The surface that the binder covers is mostly helical, with one exposed strand edge and a nonpolar patch rich in proline, alanine and tryptophan close to charged side chains. It belongs to a bacterial nucleotidyl transferase AbiEii/AbiGii toxin family protein, and the binder is a 67-residue miniprotein with one helix and three strands. Every structure and binding effect described here is computed, plausible perhaps, but not measured.

Target sequence: MQEIRARGAEHVSKLSISTAEATVKIEPNLVLRGAVFSPVEQELSEQAEELFEASATANTLAVADLYGGKLCAALDRQHPRDIFDVKILMDNEGITDEIRTAFVIYLASHDRPMSELLDPNLKAFRQVFEQEFAGMATEDVEYDELVTVRDQLIETIRKTMTENEKKFLLSIKQGQPDWELMPVSGIDQLPAIQWKLINIRKMDKKKQIQSLQKLLAALGL

Starting binder sequence: GGFTLSDVEELLAAALRRIKEMRKENPDAEVESIWLEEDPYANTLTAYVRTKEGDFFRVKMKKPKEQ

Predicted structure:
């Protein structure tokens, strides 16, 4: 078994796992939401099951991909831990172009409608913050700081999202994705994206138009 | 990751049951690829399955978060 690990924000390389019957590659790139591999057999064998175990335990997100998913989580569940991690990001490197690219792809493949993450209903999370207080006693952070960080996250995304990124999200919602608008390749191969497109294309037209209008509003268009 | 070998086996067994059911209507249904995706924020493990005939489905499990 060989493991290829990248350092820094740009890559977690690939892990190739070879058996007598199959080779599976874990190829996380900037925008992957986990491991991708293709068994070569018609049905899963015991050897394929062992290979999936190794793949699952070795599954590591790239730094940019990690933060892309974390931004979505912070906007979705609005948990103090996620918001605190966003604070640390913003206090240090900020939301880089790579992190924003990953966020856009995670948003486009998210189970929730994109508009609900871009323009979320703000949750009162004081009780959850206080329940986590013992675990945060060694961290110098105030509740009001986290409320401010959430607002800053929403505003930063709105201010920094590019015209091409907005058009890409709209193209996904229309069921006619324009892959050329994004600066990375392979988005069309991501299974979460494929799943999302299948479901969008099954929407009745009234729902699709309403959903598109909500996305336009959330994008400030 | 937050999942175990037993979790992976359960998920794959569910995927195989779906293929077996599909074979009742299409006896030649055959797996082309399986993608395994972990979402540590949702505590979910998903198997996306594509058949050689172009069908696509997913099987998902969710684990409760620990306190």
């Amino acid at each position: 078994m060989q493991e290829i690990r990248a350092r820094g924000a740009e890559h977690v390389s690939k892990l190739s796992i070879s058996t007598a019957e199959a080779t599976v590659k874990i190829e996380p790139n900037l925008v992957l939401r986990g491991a991708v591999f293709s068994p070569v057999e018609q049905e899963l064998s015991e050897q394929a099951e062992e290979l999936f175990e190794a793949s699952a335990t070795a599954n590591t997100l790239a730094v940019a991909d990690l933060y892309g998913g974390k931004l979505c989580a912070a906007l979705d569940r609005q948990h103090p831990r996620d918001i605190f991690d966003v604070k640390i990001l913003m206090d240090n490197e900020g939301i880089t172009d790579e992190i924003r690219t990953a966020f856009v792809i995670y948003l486009a493949s998210h189970d929730r409608p994109m508009s609900e993450l871009l323009d979320p209903n703000l949750k009162a999370f004081r009780q959850v913050f206080e329940q986590e207080f013992a675990g945060m006693a060694t961290e110098d952070v105030e509740y009001d700081e986290l409320v401010t960080v959430r607002d800053q996250l929403i505003e930063t995304i709105r201010k920094t999202m590019t015209e091409n990124e907005k058009k890409f999200l709209l193209s996904i919602k229309q069921g006619q994705p324009d892959w050329e608008l994004m600066p990375v390749s392979g988005i069309d191969q991501l299974p979460a994206i494929q799943w999302k497109l299948i479901n969008i294309r099954k929407m009745d037209k009234k729902k699709q138009i309403q959903s598109l209008q909500k996305l336009l509003a959330a994008l400030g268009l | 990751g937050g999942f175990t070998l037993s979790d992976v086996e359960e998920l794959l067994a569910a995927a195989l049951r779906r293929i077996k059911e599909m074979r009742k209507e299409n006896p030649d249904a055959e797996v082309e690829s399986i993608w395994l995706e972990e979402d540590p924020y949702a505590n979910t493990l998903t198997a996306y399955v594509r058949t050689k005939e172009g069908d696509f489905f997913r099987v998902k499990m969710k684990k409760p978060k620990e306190q």

In the starting design, the first binder strand pairs with the target strand Gly34–Phe37, where binder Leu36 and target Ala35 share backbone hydrogen bonds. Binder Trp35, Tyr48 and Phe56 pack around target Pro191, and the latter two also reach target Trp195. Binder Arg58 and Lys60 form salt bridges with target Asp111, while binder Glu37 pairs with target Arg33. In a loop, binder Tyr41 packs on target Gly69, Lys70 and Ala73. This design is the first reference.

The first variant is L12I/R23K. Its predicted binding is essentially unchanged, and the reference stays. Both positions lie on the binder helix, and neither has a steady target contact before or after. Each substitution also preserves character, nonpolar at 12 and positive at 23, which probably explains the small effect. The pose shifts, and binder Leu36 loses its packing on target Phe37.

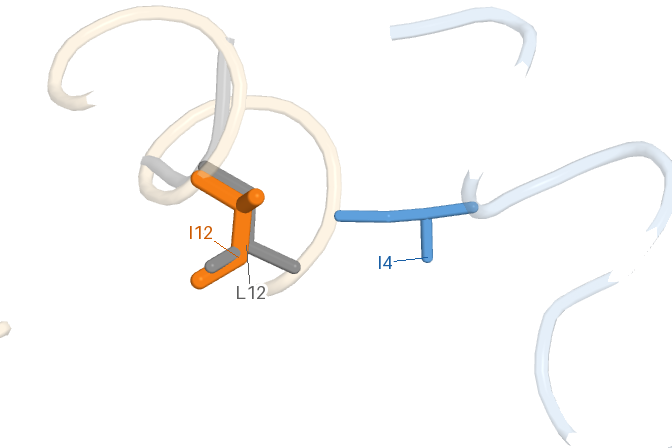
L12I on the binder, with the old side chain in gray, the new one in orange and target Ile4 in blue; the old binder is laid onto the new pose. The close-ups each come from a single predicted structure, whose polar contacts are dashed; the text goes by what most predictions agree on, which may be fewer bonds.

The next variant, E37W/Y41D/F56M, is about level with the reference by the score, and the starting design is kept. On the first strand, Glu37 gives up its salt bridge with target Arg33, and Trp37 packs on target Val31 and Leu32. In the loop, Asp41 gains salt bridges with target Arg33 and Lys70 but lies near target Asp82, a like charge. Met56, on the third strand, keeps all of Phe56's packing partners. Gains and losses may roughly cancel.

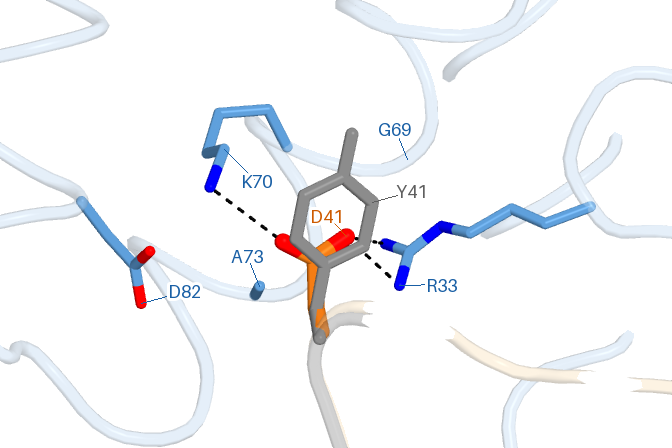
Y41D on the binder, with target Arg33, Gly69, Lys70, Ala73 and Asp82; the old binder is laid onto the new pose.

L12V/E30K/I34V/K60A follows. It is predicted to be strongly damaging, and the reference stands. The model settles on no trustworthy pose, so new contacts cannot be read. In the reference, Leu12 and Glu30 have no steady contact and Ile34 only grazes target Phe37, Ser38 and Pro39, whereas Lys60, on the third strand, pairs with target Asp111. Alanine cannot make that salt bridge, a likely contributor, though the four substitutions are not separated.

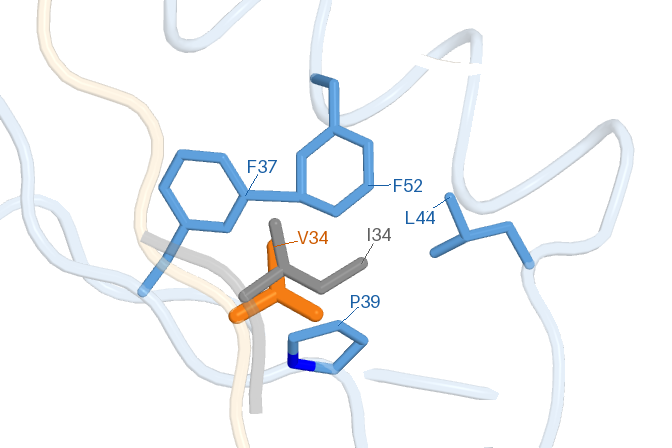
I34V on the binder, with target Phe37, Pro39, Leu44 and Phe52; the variant is laid onto the earlier design's pose.

In V31T/E32D/Y48N/F57M, computed binding goes down sharply, and the reference does not change. Again no dependable pose emerges. Val31 has no steady contact, and Glu32 and Phe57 make only slight ones, with target Pro39 and Trp195. Tyr48, on the second strand, is the substantial loss: it packs on target Pro191, Ala192 and Trp195. Asparagine is smaller, polar and not aromatic, so it probably suits this patch poorly.

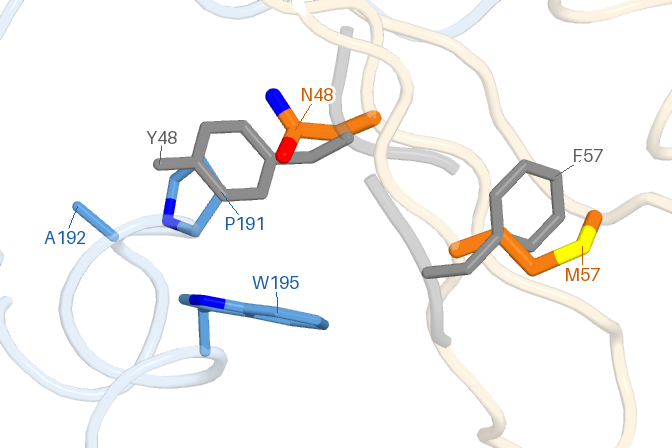
Y48N and F57M on the binder, with target Pro191, Ala192 and Trp195; the variant is laid onto the earlier design's pose.

F56S/R58M changes two third-strand residues. By the score it is far inferior, and the starting design remains the reference. The binding pose is not reliably predicted. Phe56 originally packs on target Pro191, Gln194, Trp195 and Ile198; Arg58 packs on Trp195 and pairs with target Asp111. Serine offers little nonpolar surface and methionine no charge, so both substitutions may contribute to the loss.

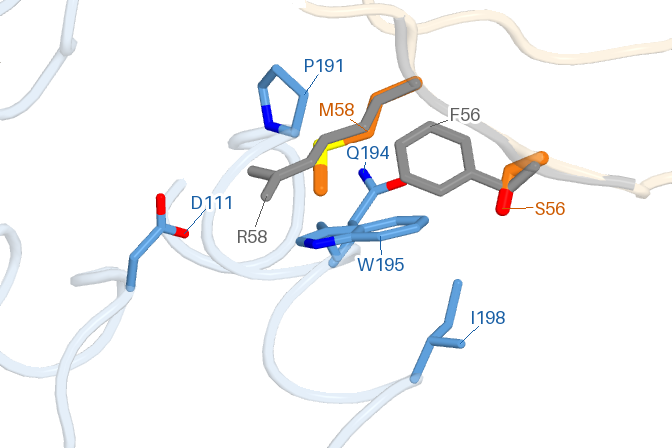
F56S and R58M on the binder, with target Asp111, Pro191, Gln194, Trp195 and Ile198; the variant is laid onto the earlier design's pose.

W35Q/E37W/Y41D/F56M is predicted to be strongly advantageous and becomes the new reference. Gln35, on the first strand, still packs on target Val36 and Pro191. Trp37 now packs on target Arg33, Tyr106, Leu190, Pro191 and Ala192, Asp41 pairs with target Lys70, and Met56 keeps its partners. The earlier E37W/Y41D/F56M variant lacks only W35Q and is neutral, so W35Q makes the difference in this background. Perhaps the smaller glutamine leaves more room for Trp37 on the nonpolar patch.

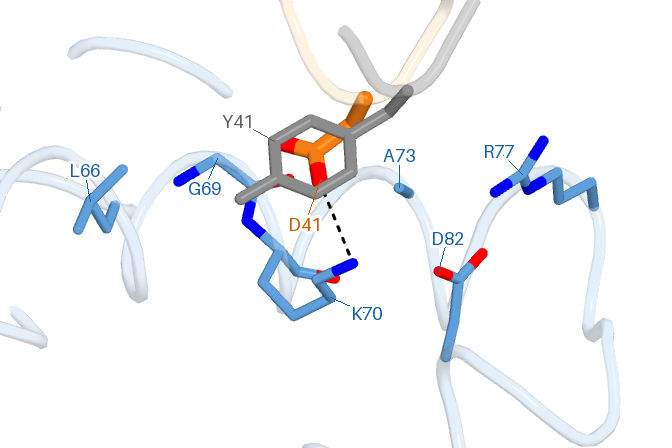
Y41D on the binder, with target Leu66, Gly69, Lys70, Ala73, Arg77 and Asp82.

Built on that design, S33W/A42Y/Y48F is clearly superior by the score, and it becomes the reference. Ser33, at the first strand, only brushes target Phe37, while Trp33 packs on target Pro191. In the loop, Ala42 has no steady contact; Tyr42 packs on target Ala73 and Asp76 and hydrogen-bonds with Asp76 and His110. Phe48 keeps Tyr48's partners, and binder Glu9 gains a hydrogen bond with target Ser45. The added aromatic packing and polar contacts plausibly help, but their shares are unknown.

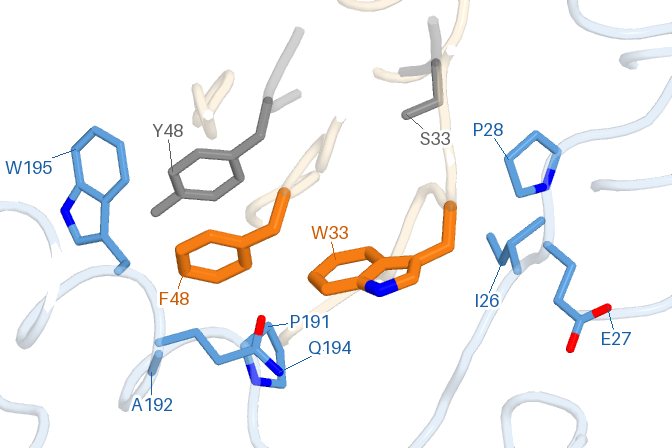
Y48F and S33W on the binder, with target Ile26, Glu27, Pro28, Pro191, Ala192, Gln194 and Trp195.

L16R/K65R is tolerated, with predicted binding about the same, so the reference is retained. Leu16, on the helix, packs on target Leu44, whereas Arg16 barely meets target Ile4. Lys65, in the C-terminal loop, has no steady contact; Arg65 comes near target Arg81, which carries the same charge. These contacts look peripheral, which may be why changing them costs so little.

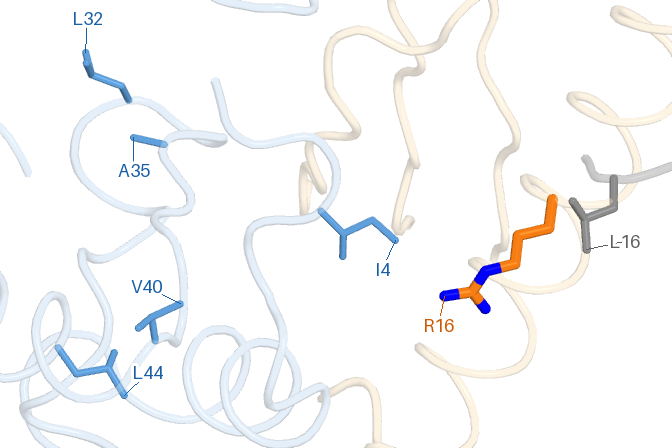
L16R on the binder, with target Ile4, Leu32, Ala35, Val40 and Leu44.

With F48W/G54L, predicted binding holds level and the reference stays. Trp48 packs on the same target residues as Phe48: Pro191, Ala192 and Trp195. Leu54, on the third strand, grazes target Ile198 just as Gly54 does. Elsewhere, binder Trp37 gains target Gly34 but loses Ala192, and binder Arg58 loses its packing on Trp195. Either large aromatic side chain appears to serve at position 48.

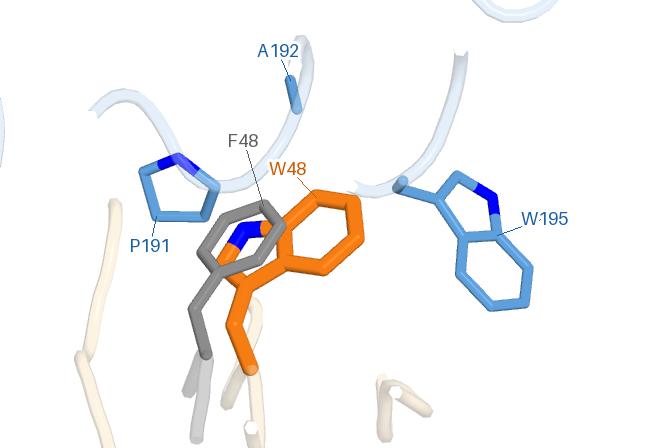
F48W on the binder, with target Pro191, Ala192 and Trp195.

R23D/L36Y is predicted to be damaging, and the reference is unchanged. Asp23, on the helix, now lies lightly against target Glu21, another acid. Leu36, on the strand that pairs with the target, touches target Leu51 only slightly; Tyr36 packs on target Ile26 and Pro28. Meanwhile binder Leu5 loses its packing on target Ala48, Glu49 and Phe52, although binder Tyr42 gains target Arg77. The bulkier tyrosine may disturb the helix contacts, but the two substitutions are not separated.

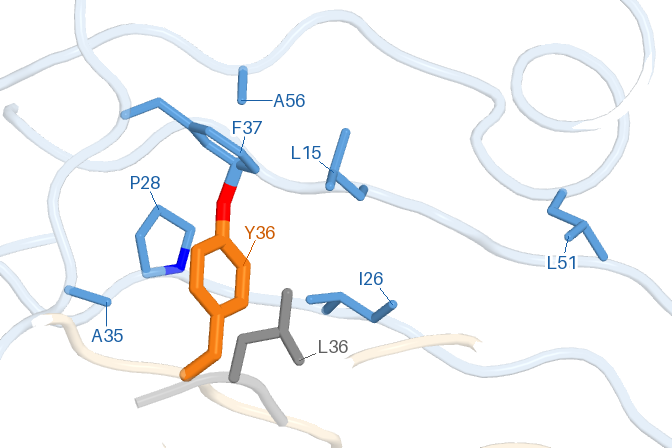
L36Y on the binder, with target Leu15, Ile26, Pro28, Ala35, Phe37, Leu51 and Ala56.

Next comes F3L/E30A. Predicted binding is greatly reduced, and the reference remains. Phe3, in the N-terminal loop, only skims target Phe52, and Leu3 has no steady contact; position 30 has none in either form. Binder Leu5 again loses target Ala48, Glu49 and Phe52, while binder Trp33 gains target Gln194. The smaller, nonaromatic Leu3 may weaken this end of the interface, yet the contacts do not fully explain so large a drop.

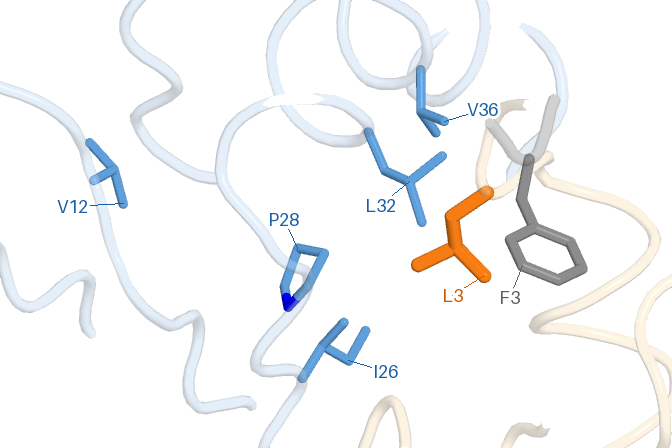
F3L on the binder, with target Val12, Ile26, Pro28, Leu32 and Val36.

D41Q/M56H/F57M is far inferior by the score, leaving the reference in place. Gln41 still packs on target Lys70 and Ala73, adds Gly69 and hydrogen-bonds with Lys70, but the salt bridge is gone. The backbone hydrogen bond from position 41 to target Arg77 survives. His56 keeps target Trp195 and Ile198 but loses Gln194, and binder Arg50 loses its hydrogen bond to Gln194. Position 57 still just grazes Trp195. Losing the negative charge opposite Lys70 is one likely cost among several changes.

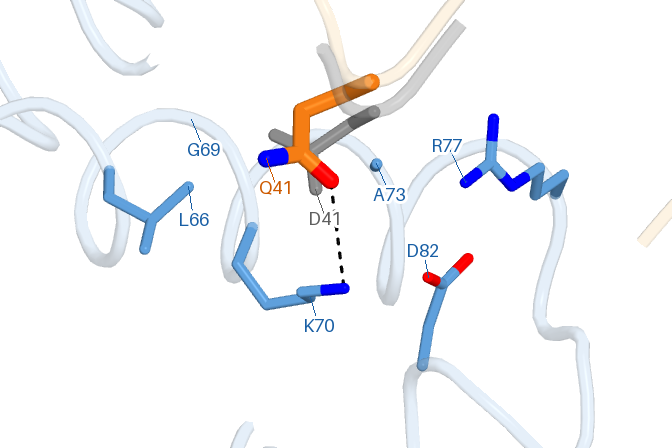
D41Q on the binder, with target Leu66, Gly69, Lys70, Ala73, Arg77 and Asp82.

For F3L/L36E/R50E/G54K, computed binding falls steeply, and the reference is kept. No credible pose results. In the reference, Phe3, Leu36 and Gly54 make only light contacts, with target Phe52, Leu51 and Ile198, while Arg50, on the second strand, hydrogen-bonds with target Gln194. Placing a charge at Leu36, beside nonpolar target residues, is a plausible problem, but no substitution is tested alone.

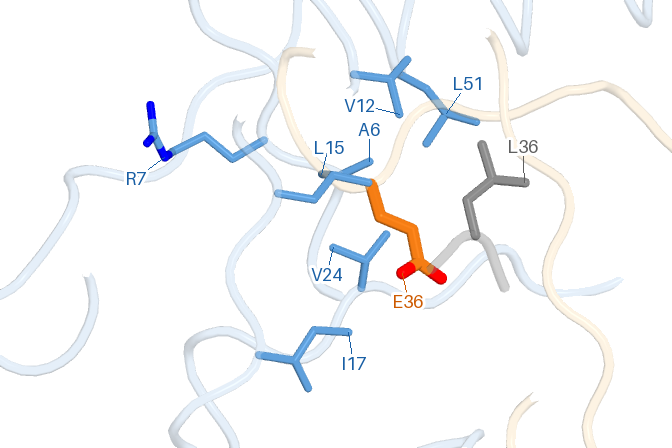
L36E on the binder, with target Ala6, Arg7, Val12, Leu15, Ile17, Val24 and Leu51; the variant is laid onto the earlier design's pose.

R50K/F57L/K65R leaves predicted binding practically unchanged, and the reference stays. Lys50 retains the hydrogen bond with target Gln194, and Leu57 touches target Trp195 as lightly as Phe57 does. Arg65 packs on target Arg81 and lies near Arg77, both like charges. Binder Leu5 loses target Ala48, and binder Glu9 loses its hydrogen bond with Ser45. The conserved contact at position 50 probably helps to keep the balance even.

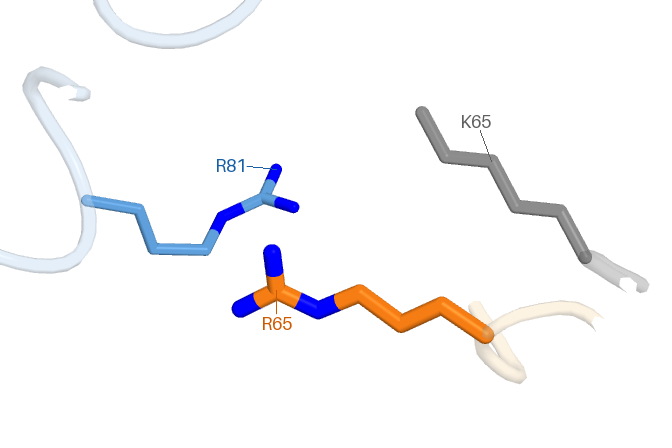
K65R on the binder, with target Arg81; the old binder is laid onto the new pose.

E32K/D41A/F48Y/R58V is inferior by the score, so the reference holds. The pose is different. Position 32 has no steady contact either way, and Tyr48 keeps all three of Phe48's partners. Ala41 packs only on target Gly69, though its backbone still hydrogen-bonds to Arg77. Val58 still packs on target Trp195. What disappears is two salt bridges, Asp41 with target Lys70 and Arg58 with target Asp111, and this loss of charge pairing probably matters.

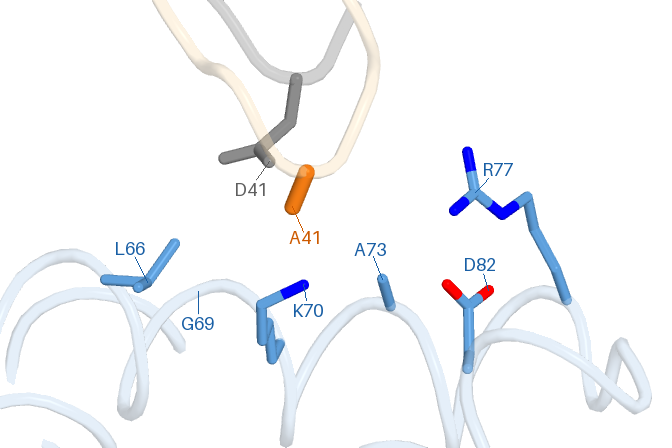
D41A on the binder, with target Leu66, Gly69, Lys70, Ala73, Arg77 and Asp82.

G2Q/R23Y/W33T/Y42L is predicted to be severely damaging, and the reference is not replaced. Positions 2 and 23 have no steady contact before or after. Thr33 loses Trp33's packing on target Pro191, and Leu42 only brushes target Ala73, Asp76 and His110, without Tyr42's hydrogen bonds. Binder Leu5 also loses target Ala48, Glu49 and Phe52. Smaller or nonpolar replacements for these two aromatic residues likely give up useful contact, though their effects are not separated.

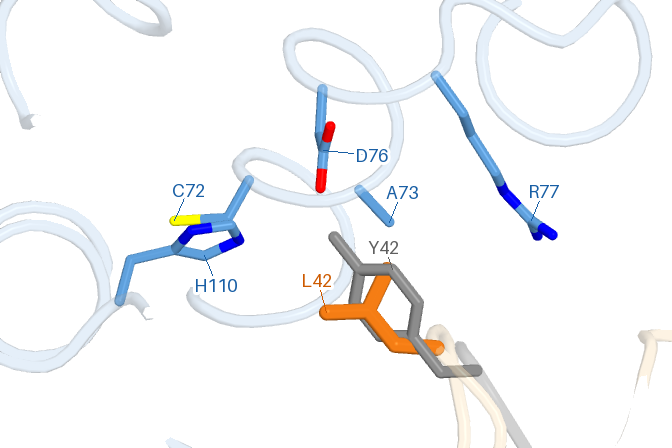
Y42L on the binder, with target Cys72, Ala73, Asp76, Arg77 and His110.

Variant E38S/R58W has strongly reduced predicted binding, and the reference is maintained. Position 38, on the first strand, has no steady contact in either form. Arg58 gives up its salt bridge with target Asp111 and its packing on Trp195. In a different pose, Trp58 packs on target Tyr67, Lys70, Asp85 and Ile88, and its side chain hydrogen-bonds to the backbone of Asp85. New packing does not seem to compensate for the missing positive charge.

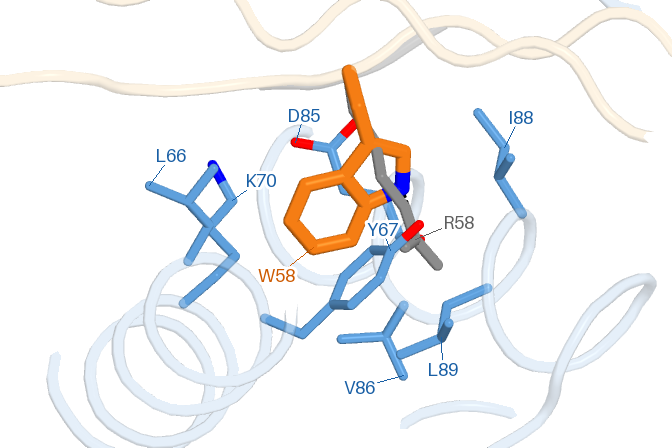
R58W on the binder, with target Leu66, Tyr67, Lys70, Asp85, Val86, Ile88 and Leu89; the old binder is laid onto the new pose.

In L16R/F57L, predicted binding is improved, plainly though not dramatically, and this variant becomes the reference. Arg16 now packs on target Glu41 instead of Leu44, Leu57 still touches target Trp195 only lightly, and binder Glu9 loses its hydrogen bond with Ser45. Opposite charges at Arg16 and Glu41 offer a possible reason. Each substitution is neutral in earlier company that includes K65R, so neither can be credited alone.

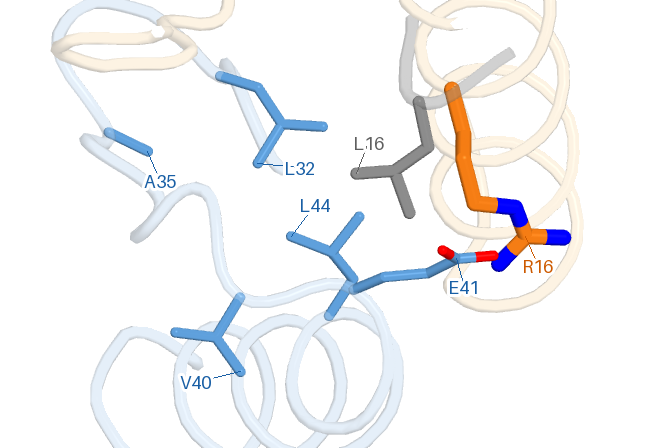
L16R on the binder, with target Leu32, Ala35, Val40, Glu41 and Leu44.

That variant is the best design overall, and its predicted binding is far better than the starting design's.

Final binder sequence: GGFTLSDVEELLAAARRRIKEMRKENPDAEVEWIQLWEDPDYNTLTAFVRTKEGDMLRVKMKKPKEQ

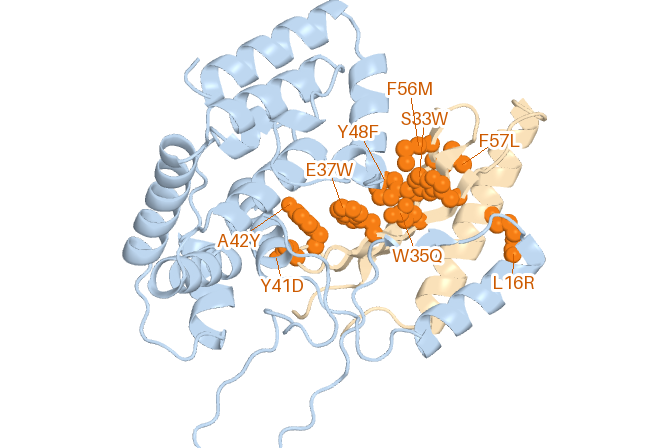
The whole final complex, with the target in pale blue, the binder in pale orange and the side chains that differ from the start shown as orange spheres.

Taken together, the predictions favor a binder that covers the patch around target Pro191 and Trp195 with nonpolar, largely aromatic side chains. Trp33, Trp37, Phe48 and Met56 do this in the final design. Position 48 accepts phenylalanine or tryptophan, and tyrosine keeps the same contacts; asparagine appears only in a failed variant. At 56, serine and histidine also occur only in losing combinations. Gln35 is the better neighbor for Trp37, the clearest single lesson here.

Around this patch, charge should be matched. The target's Asp111 favors positive Arg58 and Lys60: methionine, valine and tryptophan at 58, and alanine at 60, all appear in losing variants, always alongside other changes. Target Lys70 favors Asp41, since glutamine and alanine there accompany losses. Tyr42 suits target Asp76 and His110, and position 50 needs a hydrogen-bonding partner for target Gln194, a role that arginine and lysine both fill.

At the strand edge, Leu36 is best left nonpolar and moderate in size, as tyrosine and glutamate both coincide with losses. On the helix, Leu5 supplies nonpolar packing against target Ala48, Glu49 and Phe52, and Arg16 can face Glu41. Phe3 deserves caution, because leucine there occurs in two strongly reduced variants despite its slight contact. What to avoid, then, is small or polar residues on the Pro191 patch, lost charge partners at Asp111 and Lys70, and disruption of the paired strand.